Q: How does a binder grip a helical surface where acidic side chains lie among greasy ones?

A: It has to cover the nonpolar patches while leaving the charges with water or a partner. The target here is a P-II family nitrogen regulator from Planctomycetales, and the binder is a nanobody. All structures and effects on binding are computed predictions, not measurements.

Q: The target sequence is: MSDSSERFTLFVIILNQPDLLDDVLTGFLDIGVQGATVLESRGMGQIIRQEMPIFAGLAGMFGENTGSRMIFSVMPEGLAESVFKLVDEVAQQVNSPGAAVCFTLPVDQFRLPKR

The starting nanobody is: QVQLVESGGGLVQAGDSLRLSCAASGRPVILRSMAWFRQAPGKEREFVAAIIWIVEKTYYADSVRGRFTISKDNAKNTVNLRMNSLKSEDTAIYYCAAAGRKLEFDAYDPDDYQYWGQGTQVTVSS

Folding the sequences together gives this model.
């Protein structure tokens, strides 16, 4: 059992199809990811489609005001491969390029408020 | 729609082994878990074994622990149940079940599985 230098990573997922959020969150629970923050967001392509008249009708055909979700979680580095696999499975579900994009960043220090 | 097809059932003698397989097919659905349940004549359907898809964590009913092994095929949406040291009490129709990804999920509860196979008969003669 390791009791010291556990490395952490910041895992970021951008979901361009918010309907997939429950799929990601249940996968997190199963993998053992202990927490995540979810932000409502809009990607550049979504903004362009909503703000330009010629594209406005098309946005309604595929889901009005759907937006995107940005999910991020600090997690032990060892979980990252499972989370990448999860995102691959989720993205394949919808057969749409760019349905989900993810990456990690190294975390220098991770501290939880404690005594 | 996810379709589940079981195979591998049959008539065997007490002490024998059998291997059941269940293939999931149809439109892509992200699975959270696949499981085996069984139902003997005159009894309620009971949990046998389950596997959580992404992490391959397994669960077993007490009556089969140590004798049955659930596993998945890494290359396919297929789950297997290897049943060793079979007893007459194991005689039942064995059903494959699958759950989609929903936040509320109890691996032991048949009501939490949305997709079911037609079942395959296992008969263990004494």
């Amino acid at each position: 059992m390791s009791d010291s230098s556990e490395r952490f990573t910041l895992f970021v997922i951008i979901l361009n199809q918010p309907d997939l959020l429950d799929d990601v969150l249940t996968g997190f629970l199963d993998i053992g990811v202990q927490g995540a923050t979810v932000l409502e967001s809009r990607g550049m392509g979504q903004i362009i489609r909503q703000e330009m008249p010629i594209f406005a009708g098309l946005a309604g055909m595929f889901g009005e005001n759907t937006g995107s979700r940005m999910i991020f979680s600090v997690m032990p580095e060892g979980l990252a491969e499972s989370v990448f696999k999860l995102v691959d499975e989720v993205a394949q579900q919808v057969n749409s390029p760019g349905a989900a994009v993810c990456f990690t960043l190294p975390v220098d220090q991770f501290r939880l408020p404690k005594r | 729609q996810v379709q589940l097809v079981e195979s591998g059932g049959g008539l065997v003698q007490a002490g024998d082994s059998l291997r059941l397989s269940c293939a999931a097919s149809g439109r892509p659905v992200i699975l959270r878990s696949m499981a085996w349940f069984r139902q003997a004549p005159g009894k309620e359907r009971e949990f046998v074994a389950a596997i959580i898809w992404i992490v391959e964590k397994t669960y077993y009913a007490d009556s089969v622990r140590g004798r049955f092994t659930i596993s998945k095929d890494n290359a396919k949406n297929t789950v297997n149940l290897r049943m060793n040291s079979l007893k007459s009490e194991d005689t039942a129709i064995y059903y494959c079940a699958a759950a989609g990804r929903k936040l509320e999920f109890d691996a032991y509860d048949p009501d939490d599985y949305q997709y079911w196979g037609q079942g395959t008969q296992v008969t263990v003669s004494s």

Numbering runs sequentially along each chain, and every swap is in the binder. What comes of tryptophan in place of both Pro28 and Ile30, in CDR1?

A: A predicted gain, making this the best design so far. Ile30 lies against the target's Asp23, Val90 and Gln93. Trp30 also reaches Thr26, Gly27, Leu86 and Glu89, and makes a backbone hydrogen bond to Gln93. Where Pro28 grazes target Gln93, Trp28 covers Gln93, Val94 and Asn95. The broad rings probably bury more surface, although binder Val55 and Leu103 lose some packing.

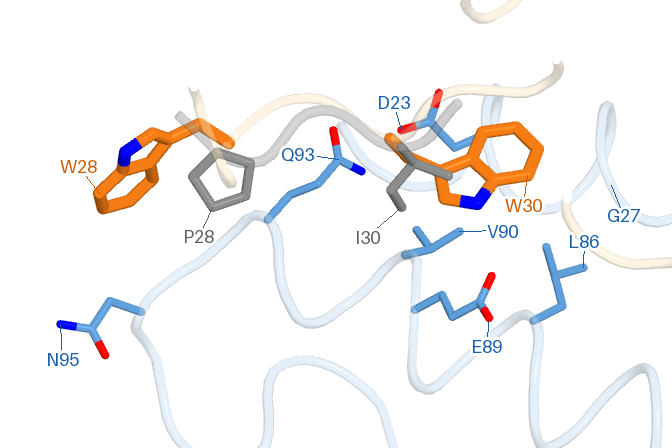
Tryptophan in place of Pro28 and Ile30, with old side chains gray, new ones orange, and target residues including Leu86, Val90 and Gln93 blue. Here and below, any dashes link polar atoms that lie close in one sampled model; the text follows the consensus of the predictions, so the two can differ.

Q: Keeping both, what about tyrosine in place of Arg32 and histidine in place of Ile52?

A: Predicted affinity falls sharply, and no reliable binding arrangement emerges. Arg32 in CDR1 forms a salt bridge with target Asp30, and Ile52 in CDR2 rests against that same aspartate, so either swap could disturb it.

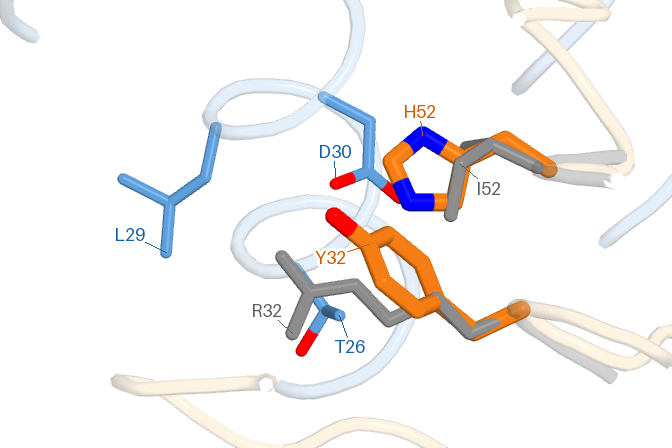
Tyrosine in place of Arg32 and histidine in place of Ile52, overlaid on the earlier pose by target Thr26 and Asp30.

Q: And glutamine in place of Arg27, with lysine in place of Arg32?

A: A large predicted loss. Arg27 has no steady target contact, so suspicion falls on position 32. Lysine keeps the charge, but may not replace arginine's flat, hydrogen-bonding tip against target Thr26 and Asp30.

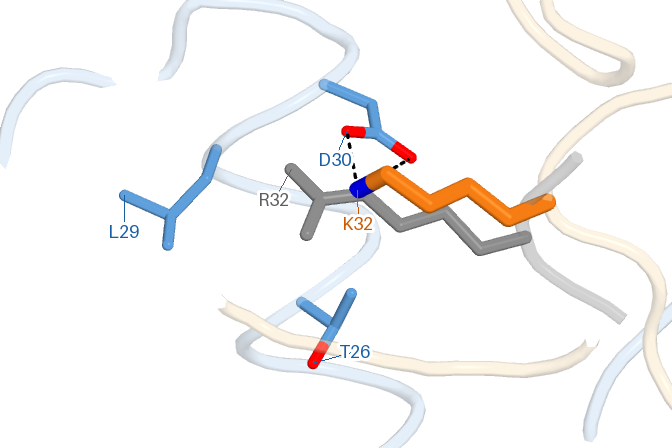
Lysine in place of Arg32, near target Thr26, Leu29 and Asp30.

Q: How about tyrosine in place of Val29 and threonine in place of Leu103?

A: Computed binding goes far down. Val29 in CDR1 only brushes target Gln93, as Leu103 in CDR3 does Thr26 and Leu29. Such light contacts don't explain the drop.

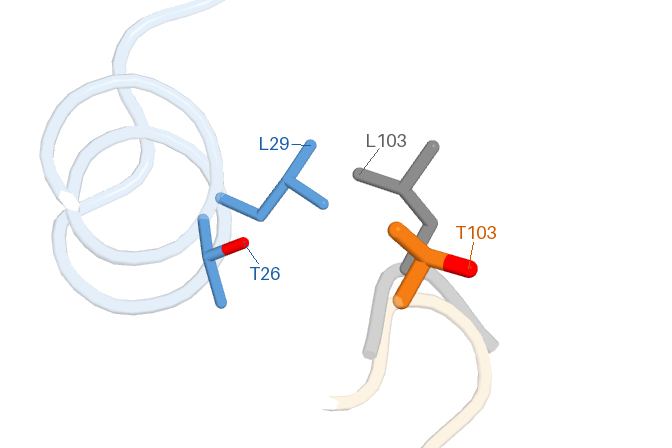
Threonine in place of Leu103, beside target Thr26 and Leu29.

Q: What does glutamate in place of Arg32 do, with phenylalanine in place of Ile54?

A: It brings a large predicted loss. Glutamate would face target Asp30 with a like charge, while phenylalanine enlarges a CDR2 side chain nestled against target Ile31, Lys85 and Leu86. Either might be responsible.

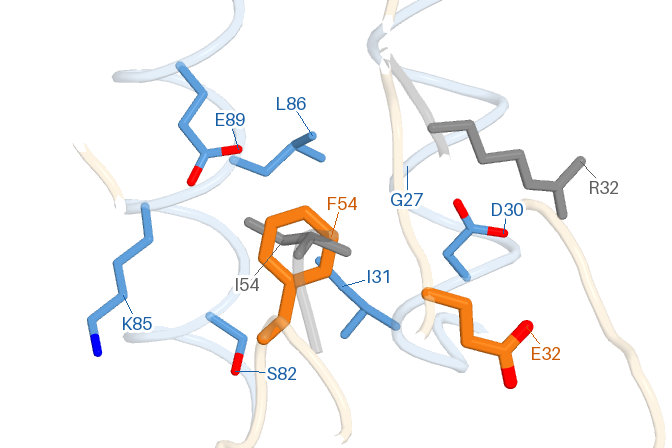
Glutamate in place of Arg32 and phenylalanine in place of Ile54, near target Asp30, Ile31 and Leu86.

Q: And phenylalanine in place of Ile54 alone?

A: Predicted affinity again falls steeply, so this swap is enough by itself. The complex becomes uncertain, perhaps because a rigid ring cannot fit where isoleucine meets target Ile31 and Leu86.

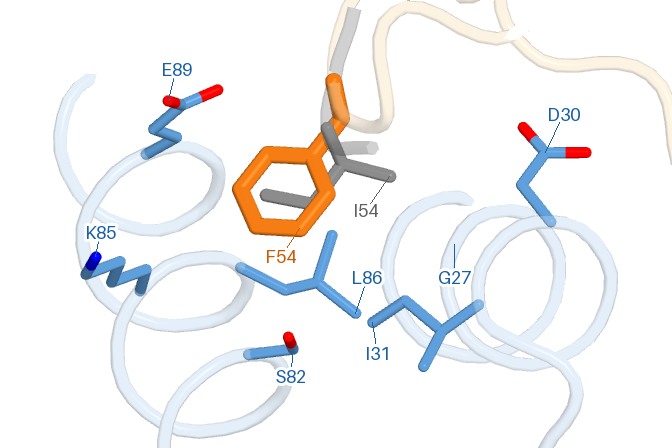
Phenylalanine in place of Ile54, among target Ile31, Lys85 and Leu86.

Q: What about glutamate in place of Trp28 and arginine in place of Trp53?

A: Computed binding holds about level, and neither swap is kept. Glu28 only skims target Gln92 and Gln93, giving up the ring's packing. In CDR2, Arg53 turns a faint contact with target Glu89 into a salt bridge. The effects may cancel, or both may be small.

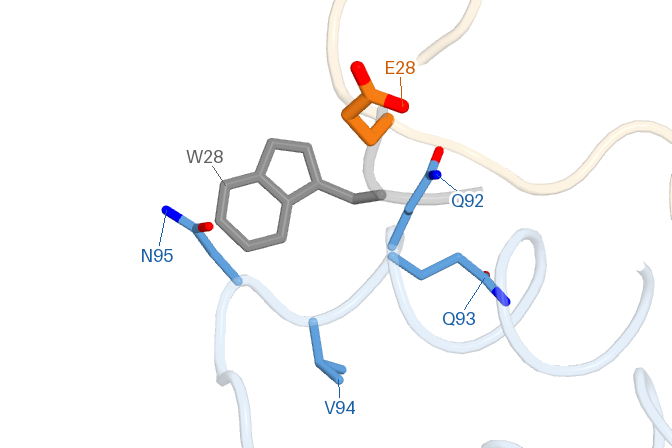
Glutamate in place of Trp28, beside target Gln92, Gln93, Val94 and Asn95.

Q: What happens with alanine in place of Ser33?

A: Predicted affinity is essentially unchanged, and serine stays. Neither side chain at this CDR1 position touches the target consistently.

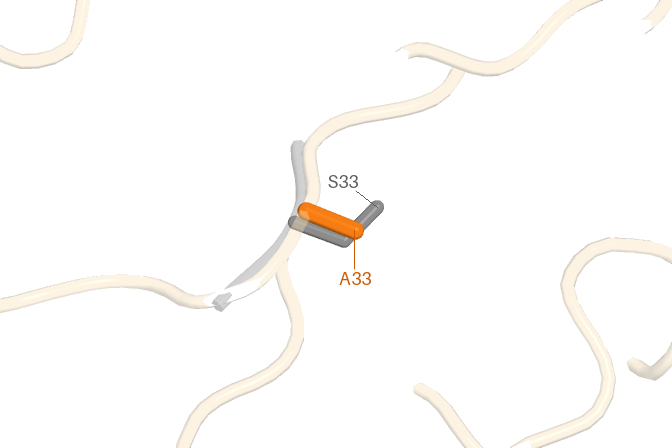
Alanine in place of Ser33, with no target residue close enough to draw.

Q: And asparagine in place of Arg32?

A: This mutant shows a large predicted loss. Asparagine is polar but short and neutral, so it cannot keep the salt bridge to target Asp30 and probably misses Thr26 too.

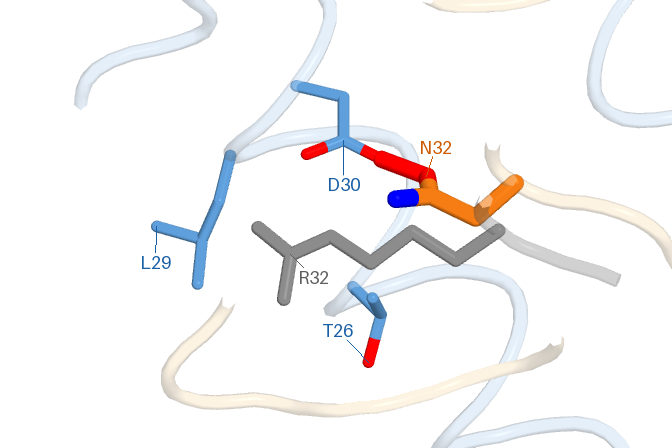
Asparagine in place of Arg32, near target Thr26, Leu29 and Asp30.

Q: How does valine in place of Trp30 fare?

A: Computed binding goes down, and the binder's placement becomes doubtful. Valine is hydrophobic, but presumably too small to stretch from target Thr26 and Gly27 across to Leu86 and Val90 as tryptophan does.

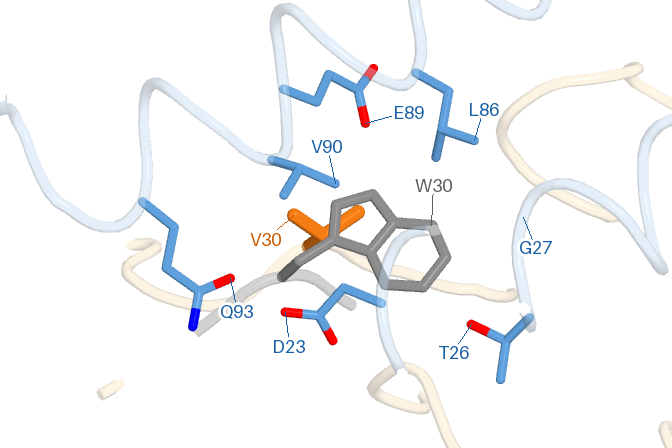
Valine in place of Trp30, facing target Gly27, Leu86 and Val90.

Q: What of leucine in place of Arg32 and glycine in place of Arg101?

A: Predicted affinity falls a long way. The mutant gives up Arg32's salt bridge to target Asp30 and, in CDR3, Arg101's to target Asp23, likely leaving this acidic stretch poorly matched.

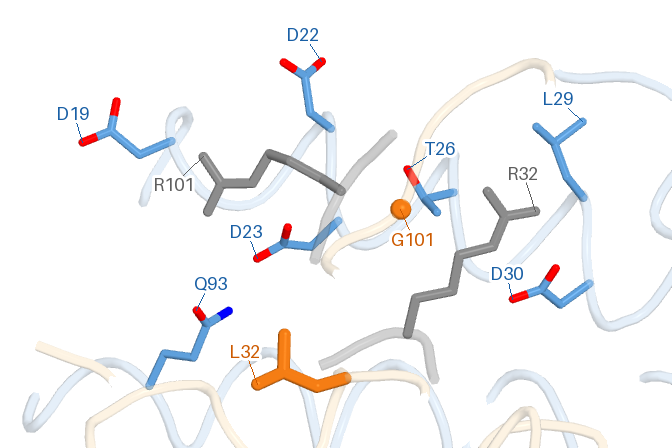
Leucine in place of Arg32 and glycine in place of Arg101, overlaid on the earlier pose by target Asp23 and Asp30.

Q: And glutamine in place of Trp30, with isoleucine in place of Leu103?

A: The predicted loss is large. Leu103 makes only glancing contact, so losing tryptophan's broad cover of target Leu86 and Val90 seems the likelier cause, though the swaps aren't separated.

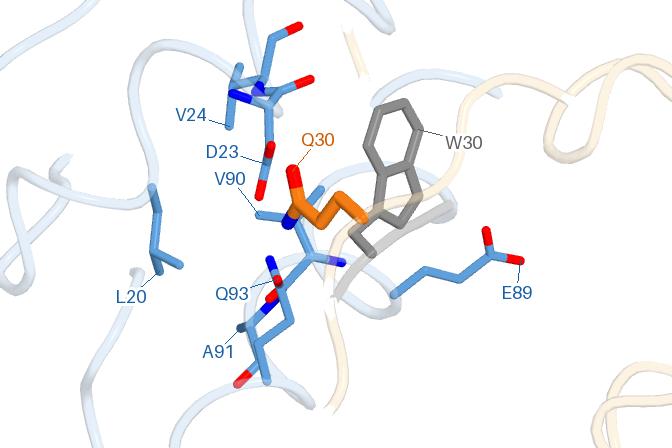
Glutamine in place of Trp30, overlaid on the earlier pose by target Asp23, Val90 and Gln93.

Q: What does tyrosine in place of Arg32 do by itself?

A: Computed binding goes down sharply, even with binder Ile52 intact. An aromatic ring and hydroxyl apparently cannot stand in for arginine's pairing with target Asp30.

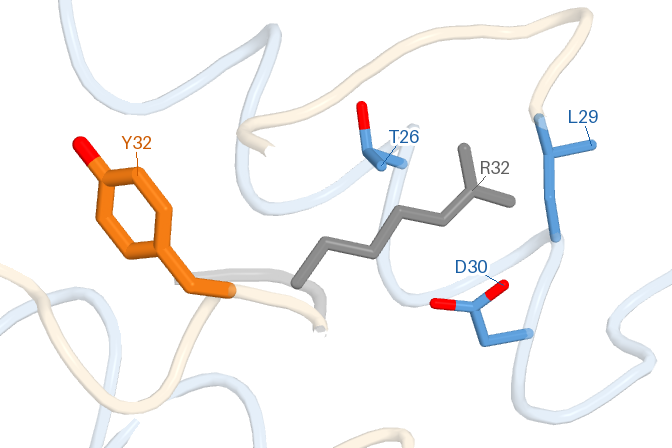
Tyrosine in place of Arg32, overlaid on the earlier pose by target Thr26 and Asp30.

Q: How about leucine in place of Ile54 and tryptophan in place of Val55?

A: A large predicted loss, with no dependable complex. Both original side chains are compact, branch near the backbone and lean on target Ile31. Altered branching or added bulk could spoil that fit.

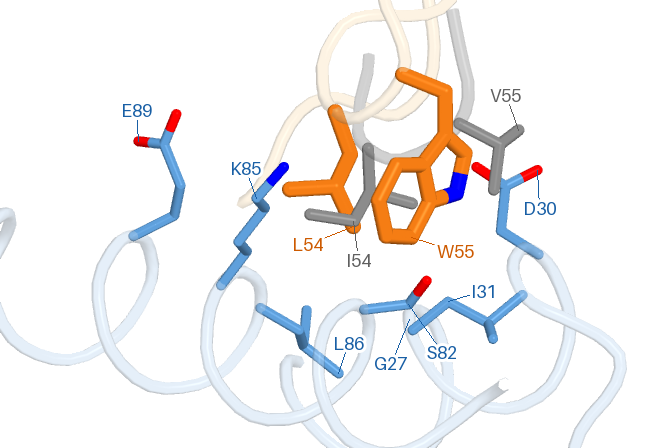
Leucine in place of Ile54 and tryptophan in place of Val55, near target Ile31, Lys85 and Leu86.

Q: And lysine in place of Arg27, with tyrosine in place of Arg101?

A: Predicted affinity falls heavily. Arg27 has no lasting target partner, so the loss of Arg101's salt bridge to target Asp23 is the more plausible cause, but neither swap appears alone.

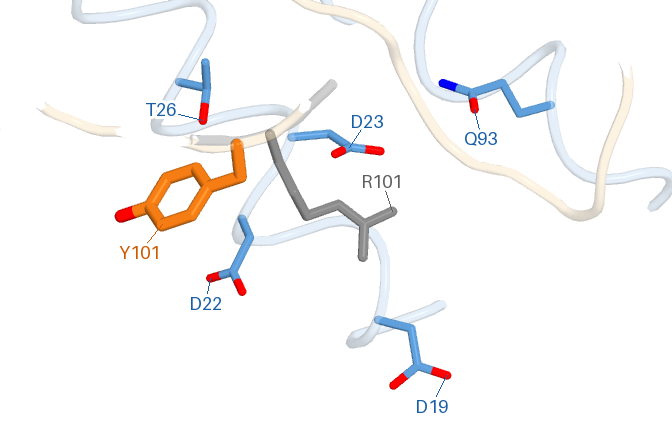
Tyrosine in place of Arg101, near target Asp19, Asp22 and Asp23.

Q: What follows from asparagine in place of Val29 and arginine in place of Trp30?

A: Computed binding goes down. Val29 has little contact to lose, while arginine, despite the target's nearby Asp23 and Glu89, probably suits the nonpolar Leu86 and Val90 less well than tryptophan.

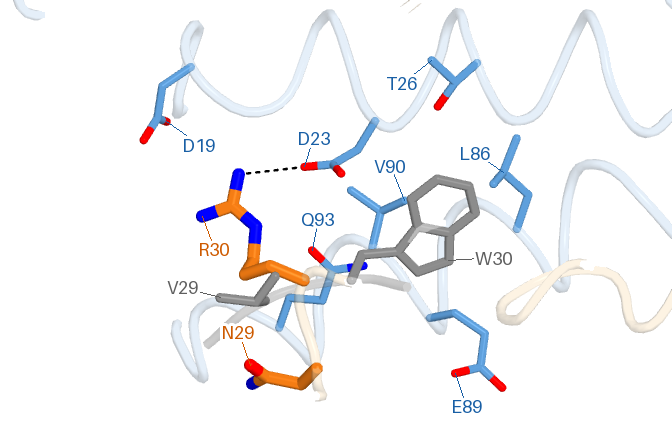
Asparagine in place of Val29 and arginine in place of Trp30, near target Asp23, Glu89 and Val90.

Q: And methionine in place of Trp53?

A: Predicted affinity rises, and this mutant becomes the best design so far. Trp53 hardly reaches target Glu89, and Met53 has no steady contact, so the benefit looks indirect. Binder Trp28 now settles against target Glu89 and hydrogen-bonds to its backbone, letting go of Val94, perhaps because the slimmer methionine leaves room. Binder Glu56 also loses its salt bridge to target Lys85.

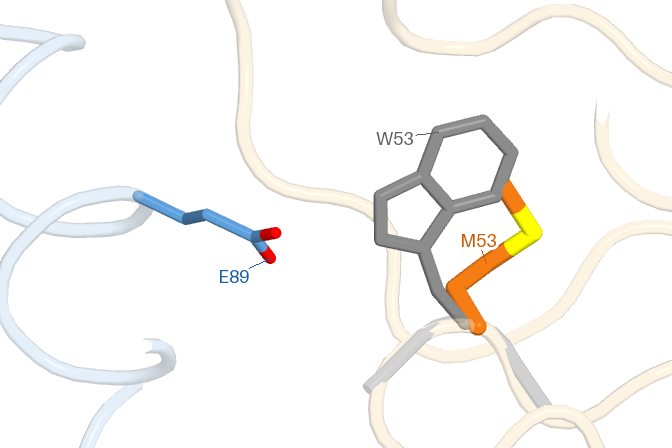
Methionine in place of Trp53, beside target Glu89.

Q: With Met53 kept, what about valine in place of Gly100 and tyrosine in place of Leu103?

A: A large predicted gain, and both CDR3 swaps are kept. Leu103 rests on target Thr26, whereas Tyr103 lies against Asp22 and Leu25, hydrogen-bonds to Asp22 and makes a backbone hydrogen bond to Thr26. A ring with a polar tip seems suited to this mixed patch. Binder Lys102 takes over the salt bridge to target Asp23 from Arg101. Val100, like the glycine, has no steady contact but might stiffen the loop, so neither swap gets sole credit.

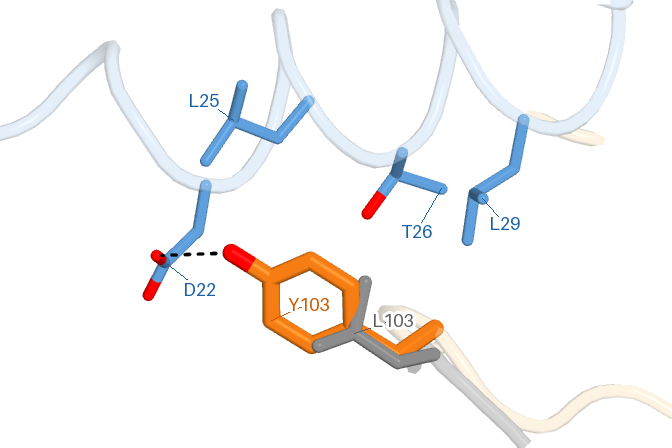
Tyrosine in place of Leu103, beside target Asp22, Leu25 and Thr26.

Q: Which design is best overall?

A: The one carrying Trp28, Trp30, Met53, Val100 and Tyr103, with a confidently modelled interface and a large predicted gain over the start. Its sequence is: QVQLVESGGGLVQAGDSLRLSCAASGRWVWLRSMAWFRQAPGKEREFVAAIIMIVEKTYYADSVRGRFTISKDNAKNTVNLRMNSLKSEDTAIYYCAAAVRKYEFDAYDPDDYQYWGQGTQVTVSS

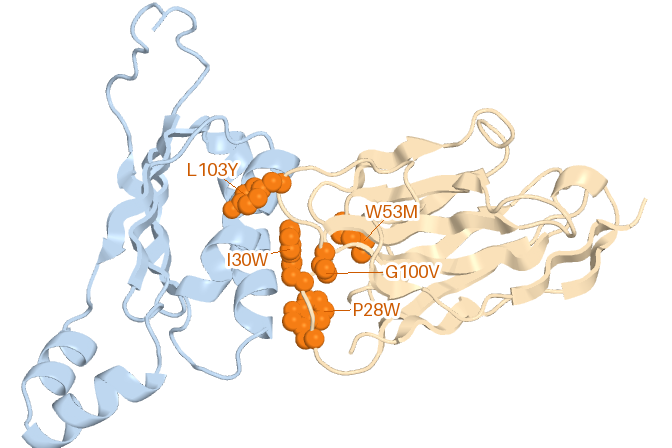
The whole final complex, target pale blue and binder pale orange, with side chains that differ from the start as orange spheres.

Q: So what does this target want from a binder?

A: The predictions favor a broad aromatic at binder position 30 to span the target's helices, arginine at 32 for target Asp30, and compact branched side chains at 54 and 55 against target Ile31. On the evidence of paired swaps, they also favor a positive CDR3 residue near target Asp23 and tyrosine at 103, with valine at 100. At the edge, Trp28 adds packing, and methionine is preferred to tryptophan at 53. They argue against shrinking Trp30 or making it polar, putting a ring at 54, and replacing Arg32, probably even with lysine.